A glutamine, set on a helix beside an aspartate and one turn from a glutamate, marks the site examined here on a bacterial DUF2200 domain-containing protein. The binder is an antibody Fv. All structures and outcomes are computed, and none is confirmed by experiment.

Target sequence: MNARLFAMRFADLYPAYVNKAEGKGRTRDEVDTIIAYATGVSSEDLHALVEDPESSTTVGEFFDQATLPANAHLITGSVCGVKVQEVDDPTMKKIRILDELIDELAKGKAMEKILR

Starting antibody: VH: QVQLVQSGAEVKKPGSSVKVSCKASGGRISRRSYGWVRQAPGQGLEWVGSVFRLFSNTNYARKFQGRVTITADKSSNIAYMELTSLRFEDTAVYYCARADFSGPPSDDGPISYVLDVWGQGTTVTVSS VL: QSALTQPPSASGSPGQSVTISCTGTYNDPRYYDSVSWYQQHAGKVPKLMIFEVSERPSGVPDRFSGSKSGNTASLTVSGLQAEDEADYYCSSYISDSRSHVFGGGTKLTVL

Predicted complex (target, then binder):
Amino acid sequence: MNARLFAMRFADLYPAYVNKAEGKGRTRDEVDTIIAYATGVSSEDLHALVEDPESSTTVGEFFDQATLPANAHLITGSVCGVKVQEVDDPTMKKIRILDELIDELAKGKAMEKILR
Amino acid sequence: QVQLVQSGAEVKKPGSSVKVSCKASGGRISRRSYGWVRQAPGQGLEWVGSVFRLFSNTNYARKFQGRVTITADKSSNIAYMELTSLRFEDTAVYYCARADFSGPPSDDGPISYVLDVWGQGTTVTVSS
Amino acid sequence: QSALTQPPSASGSPGQSVTISCTGTYNDPRYYDSVSWYQQHAGKVPKLMIFEVSERPSGVPDRFSGSKSGNTASLTVSGLQAEDEADYYCSSYISDSRSHVFGGGTKLTVL
């Protein structure tokens, strides 16, 4: 399963985050802020990645190169029955951390609590 | 087709620094990840460090941490590796190589990079 | 503490097959699923021969093949030719530290 997810275009994954948040009355700007916090990507680079139909950046490459925030150890919880803190693969762990933060956004958590 | 052309041979004294350049032609330095690999006379290949394209972040082998800096100048399309506090043991050929992303071979395998295009190498000799 | 161990030398006669091993001590064998192999002739730059354990780049003859069992990757050169005389290095990328590791190299001699 990791190989299939990692080969997926990042631009094809990104709408899933936005759709989940917007379906609960949250905003794309909040999603983008969380992505920047969780990965270190700039707003400009994020938009270039997701808005270019010719972008070939994969999920695996993006998250391998991402840098977790200093407080990432404080991000715990479960997404789809998987405890984030128990994920062994370092790239998959970064993905699951972002999944957890977006899930918190969708559940109505305040941004200042999400961005630990 | 990308070619990597490195700066010429250097002779340095112990305690000094060397800065090796790597210029890409047929592609942009900033659009790819790059690794630096050295080979001492009669010895094997040894990774020195890498720079990754998406965040311009670097990572260095532990033995070089604190002595090596890898940078890229996007305007000139040149990457650099600088090694400080040179020792006799740093005498080697220093290669730059393009690191190409390689997906895992199975669903459970980790991602990888392969060094698919190599520069011609730069001989650095540390001699008193 | 990851290391890749190769025999320092290997040899064979023209037409024979030779296998070069690459054994690791890393605790997670998944990192050996992405082993690559490089050929280096004397005085030349290394050339990628095998990636992702068993995949060949365009232009590499199919007499070069790779395999893996547990923590050991293998490069097999069949139909050995004089031009195959070179040093061979295995390598892996360790994603949790974003680092590369090389084996010590194997000098292949064609008798």

Heavy- and light-chain residues carry the prefixes H: and L:, and target residues have none. Numbering runs sequentially along each chain, not by an antibody scheme. Each design is made from and compared with the working design, the best so far.

What does H:D107M/L:R98T do, removing a charge from both CDR-H3 and CDR-L3? The starting antibody has no reliable placement on the target, so neither old residue has assignable contacts.

The pair is computed to be unfavorable and is dropped. The placement remains uncertain, leaving no structural explanation.

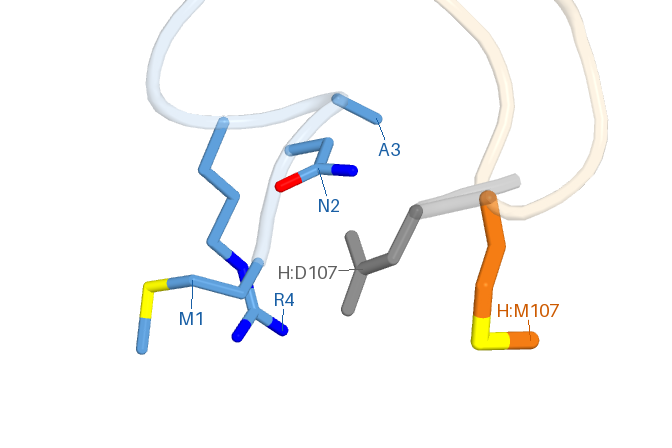
H:D107M near target Met1, Asn2, Ala3 and Arg4, with the old side chain gray, the new one orange and target residues blue. In every panel, a dashed line is a polar contact in that particular model; the text follows the consensus of the predictions, so the two can differ.

How does H:Y113D/L:R98L fare? It trades a CDR-H3 ring for an acid and the CDR-L3 arginine for leucine, again with no known contacts beforehand.

This design comes out behind in the prediction, so the starting antibody stays. No dependable pose emerges to show why.

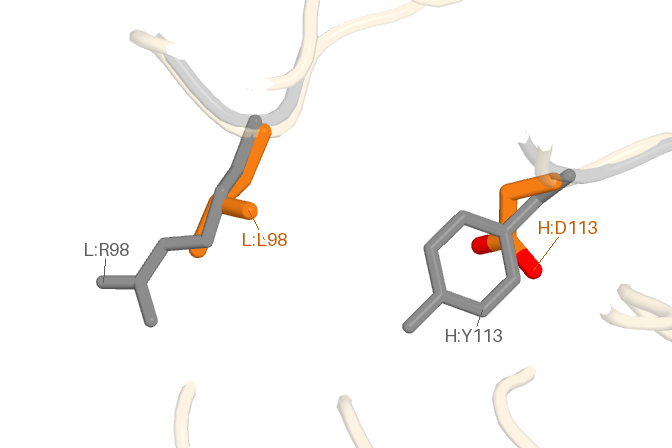
H:Y113D/L:R98L, with the old binder laid onto the new pose and no target residue near enough to draw.

What follows from H:F55L, which replaces a CDR-H2 ring of unknown contacts with a smaller, branched side chain?

The variant is expected to be a weaker binder and is set aside. The aromatic ring may be useful, though the uncertain pose cannot show how.

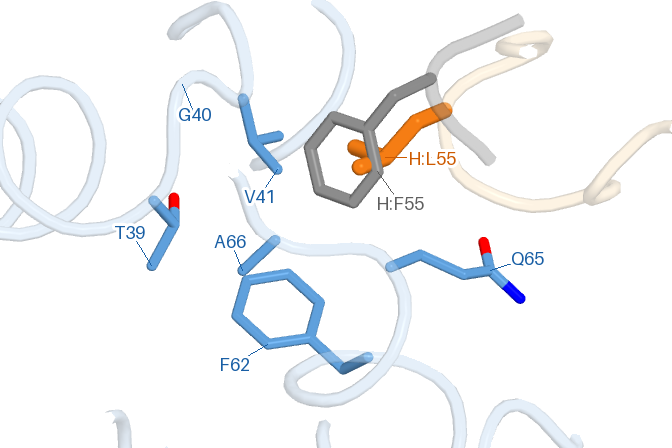
H:F55L with target Thr39, Gly40, Val41, Phe62, Gln65 and Ala66.

What happens with H:S33I/L:R30G, which adds hydrophobic bulk to CDR-H1 and removes an arginine from CDR-L1? Neither old residue has an established partner.

The modelled interface improves greatly, and this becomes the working design, now with a well-defined pose. H:Ile33 rests against Gln65, while L:Gly30 makes no consistent contact. Isoleucine may give the glutamine a nonpolar ledge that serine cannot, and glycine may relieve crowding or reshape its loop. Their contributions cannot be separated.

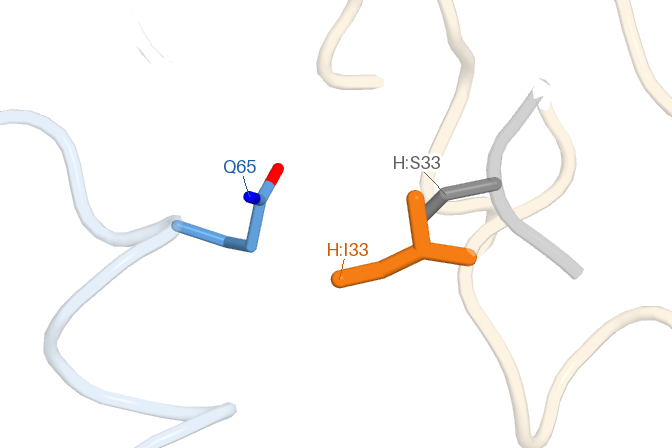
H:S33I beside target Gln65.

Where does H:I33F/H:Y113V/L:R98L lead? H:Ile33 touches Gln65, and H:Tyr113 lies against Glu61 and Asp64, hydrogen bonding to the latter. L:Arg98 hydrogen bonds to the backbone of Asp64 and Ala66 and leans on Gln65, close to the similarly charged Lys94.

The combination is predicted to be severely damaging and is discarded. The defined pose disappears. Valine and leucine cannot supply those side-chain hydrogen bonds, and phenylalanine may crowd Gln65, so any of the mutations could be responsible.

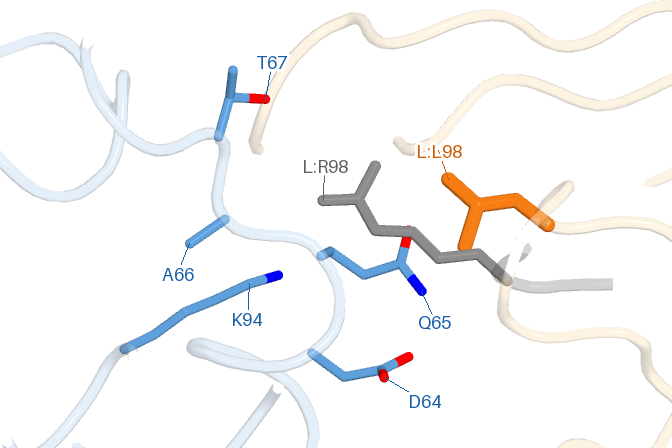
L:R98L with target Asp64, Gln65, Ala66, Thr67 and Lys94.

What is the effect of H:F52N/H:D107S? H:Phe52 in CDR-H2 presses against Gln65, and the backbone of H:Asp107 hydrogen bonds to that of Asn2.

The design falls far behind in the prediction and is not kept. It has no reliable placement. Losing the ring beside Gln65 is the likelier cause, since serine could still form a backbone hydrogen bond, but neither mutation is tested alone.

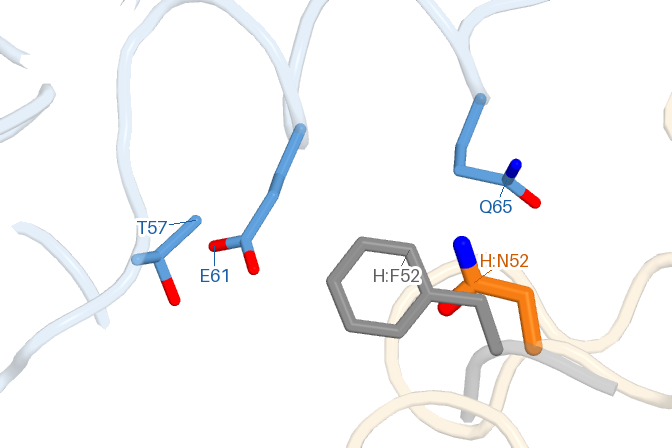
H:F52N with target Thr57, Glu61 and Gln65.

How does CDR-H3 respond to H:F101L/H:I111L? H:Phe101 covers Phe6, Ala7, Thr58 and Glu61, while H:Ile111 fits against Phe6, Gly60 and Asp64.

These mutations are computed to be strongly unfavorable, and the working design stands. The pose becomes uncertain although both positions stay hydrophobic, suggesting that shape matters at one or both. Leucine lacks phenylalanine's flat face and branches farther from the backbone than isoleucine.

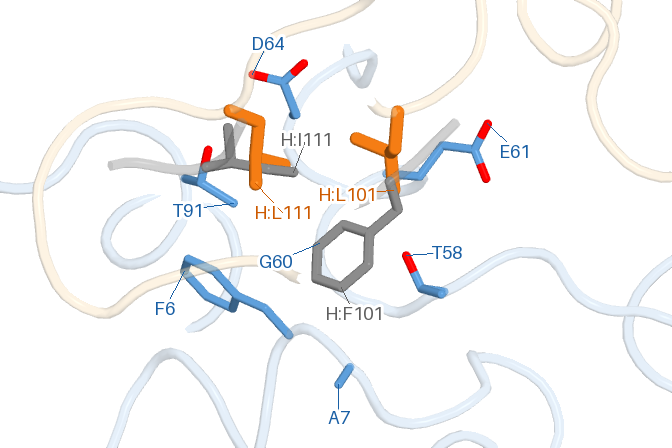
H:F101L/H:I111L among target Phe6, Ala7, Thr58, Gly60, Glu61, Asp64 and Thr91.

What about H:R53Q/H:F101M? H:Arg53 in CDR-H2 only grazes Asp45, and H:Phe101 spans Phe6, Ala7, Thr58 and Glu61.

The pair is predicted to be advantageous and is carried forward. H:Met101 settles against Phe6 and Gly60, and H:Gln53 has no lasting contact. Elsewhere, H:Arg31 gains contact with Leu49 and Asp52 and a hydrogen bond to the Ala48 backbone, while H:Leu54 leaves Leu49 and H:Pro104 leaves Asn2 and Phe6. Flexible, unbranched methionine may fit where leucine does not, but the gain could also stem from H:R53Q and the wider rearrangement.

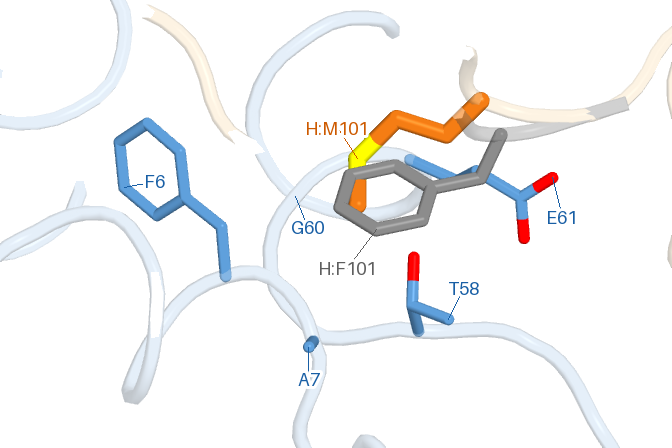
H:F101M with target Phe6, Ala7, Thr58, Gly60 and Glu61.

What comes of H:P105R/H:D107S/L:E55K? H:Pro105 in CDR-H3 sits against Phe6, H:Asp107 brushes Asn2 and Asp89, and L:Glu55 in CDR-L2 has no regular partner.

The result is expected to be a stronger binder and becomes the working design. Contacts do not explain this, as none of the new residues steadily touches the target. H:Arg31 even loses its packing with Asp52, H:Arg32 its hydrogen bond to Ser56, and H:Pro104 its contact with Ala3. Each mutation makes the antibody more positive, which may suit this acidic surface. The presence of H:D107S here also adds to the suspicion that H:F52N causes the earlier loss.

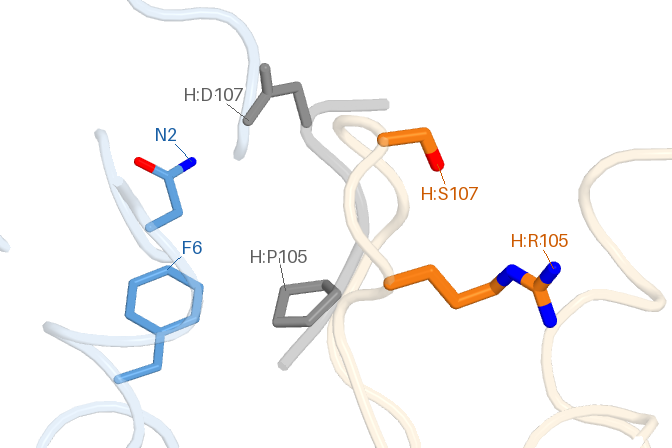
H:P105R/H:D107S near target Asn2 and Phe6.

What does L:Y93N change, given that this CDR-L3 tyrosine only skims Asp64 and Gln65?

The modelled interface deteriorates, so tyrosine stays. L:Asn93 has no stable target contact, and L:Arg98 exchanges its packing against Gln65 for a salt bridge with Asp64. The ring may help position that arginine, and a new salt bridge evidently does not guarantee a net gain.

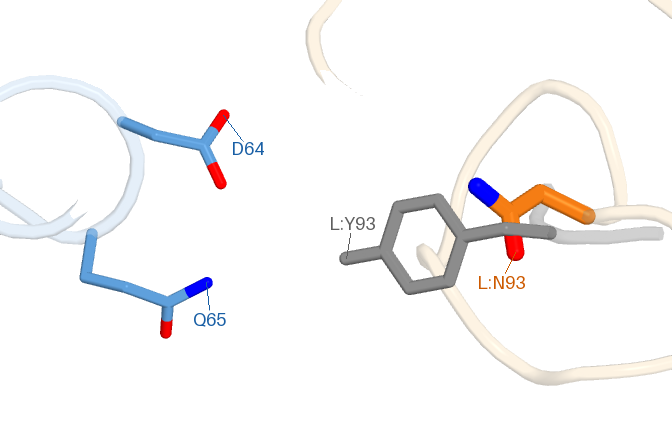
L:Y93N near target Asp64 and Gln65.

How does H:R31N in CDR-H1 turn out? The arginine hydrogen bonds to the Ala48 backbone, lies along Leu49 and forms a salt bridge with Asp52, while its own backbone hydrogen bonds to Thr57.

This design comes out ahead in the prediction and is adopted. H:Asn31 keeps the Thr57 bond, nestles against Ser55 and hydrogen bonds to the Ser56 backbone. Meanwhile H:Arg28 gains a salt bridge with Asp52. The short amide probably suits this target loop while leaving the acid free for a neighbor.

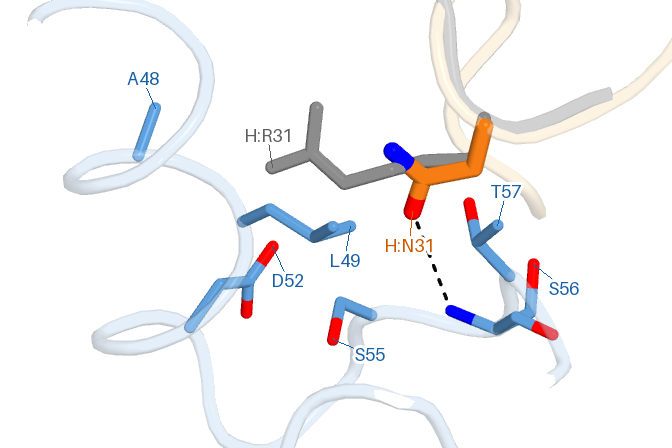
H:R31N with target Ala48, Leu49, Asp52, Ser55, Ser56 and Thr57.

What results from H:R28K, where the CDR-H1 arginine rests on Asp52 and forms salt bridges with Asp52 and Glu54?

The mutation is predicted to be tolerated, with no clear gain, so arginine remains. H:Lys28 pairs only with Asp52, which suggests that a positive charge there is enough and the Glu54 bridge adds little.

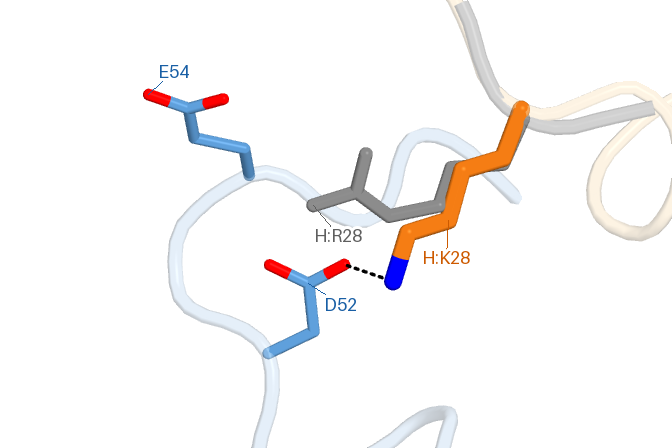
H:R28K with target Asp52 and Glu54.

And what of H:R28K/H:N57T/H:G109H? H:Arg28 bridges Asp52 and Glu54, H:Asn57 in CDR-H2 hydrogen bonds to the side chain and backbone of Gln65, and H:Gly109 in CDR-H3 just reaches Asp89.

The prediction comes out about level, and the working design is unchanged. H:Lys28 holds Asp52, while H:Thr57 and H:His109 find no steady partner. Framework residue H:Lys74 gains a salt bridge with Glu44, and H:Tyr113 a hydrogen bond to Gln65, possibly offsetting the lost bonds.

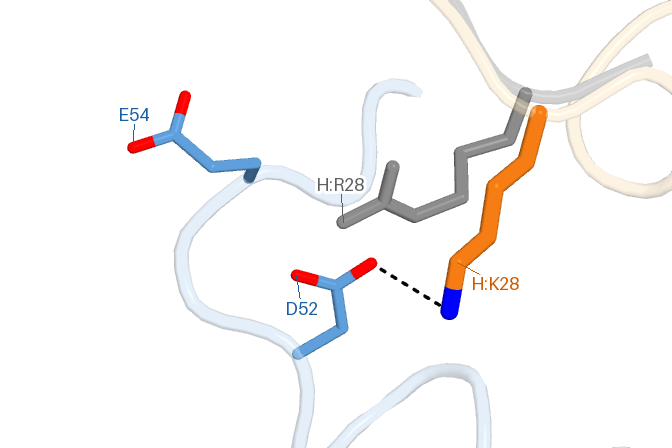
H:R28K, one of this design's mutations, beside target Asp52 and Glu54.

What does H:S107K bring to a CDR-H3 position where serine makes glancing contact with Asn2?

It is computed to be roughly neutral, and serine is retained. H:Lys107 only brushes Asp89, so its charge is probably too peripheral to matter. More positive charge does not automatically help.

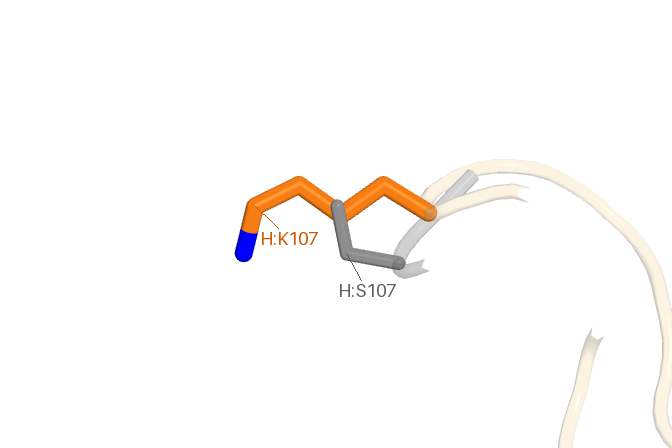
H:S107K, with no target residue close enough to draw.

The best design overall is the one reached with H:R31N, and it is far ahead of the start in the prediction. It carries H:R31N/H:S33I/H:R53Q/H:F101M/H:P105R/H:D107S/L:R30G/L:E55K.

Final antibody: VH: QVQLVQSGAEVKKPGSSVKVSCKASGGRISNRIYGWVRQAPGQGLEWVGSVFQLFSNTNYARKFQGRVTITADKSSNIAYMELTSLRFEDTAVYYCARADMSGPRSSDGPISYVLDVWGQGTTVTVSS VL: QSALTQPPSASGSPGQSVTISCTGTYNDPGYYDSVSWYQQHAGKVPKLMIFEVSKRPSGVPDRFSGSKSGNTASLTVSGLQAEDEADYYCSSYISDSRSHVFGGGTKLTVL

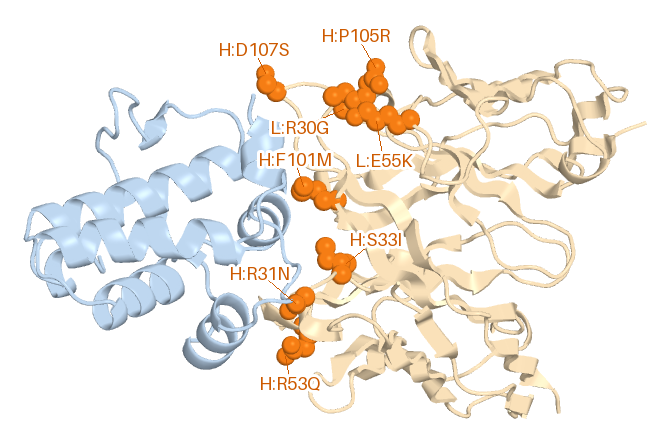
The final complex, with the target pale blue, the binder pale orange and side chains that differ from the start as orange spheres.

The predictions favor a binder that surrounds Gln65 with aliphatic H:Ile33, aromatic H:Phe52 and H:Phe55, and a hydrogen-bonding partner such as H:Asn57. H:Leu54 and H:Phe55 cover the hydrophobic patch at Val41 and Phe62, while flexible H:Met101 and branched H:Ile111 fit against Phe6 and Gly60. Around Asp64, the favored designs keep the hydrogen-bond donors H:Tyr113 and L:Arg98, with the ring of L:Tyr93 nearby. A short amide at H:Asn31 suits the loop from Ser55 to Thr57, and positive side chains meet the acids: H:Arg28 or lysine at Asp52, H:Arg32 at Glu61 and H:Lys74 at Asp45.

The predictions disfavor H:F55L and L:Y93N, each of which removes a ring. On the less direct evidence of combined mutations, they also argue against disturbing the packing around Gln65, stripping the donors near Asp64, or treating hydrophobic side chains as interchangeable beside Phe6.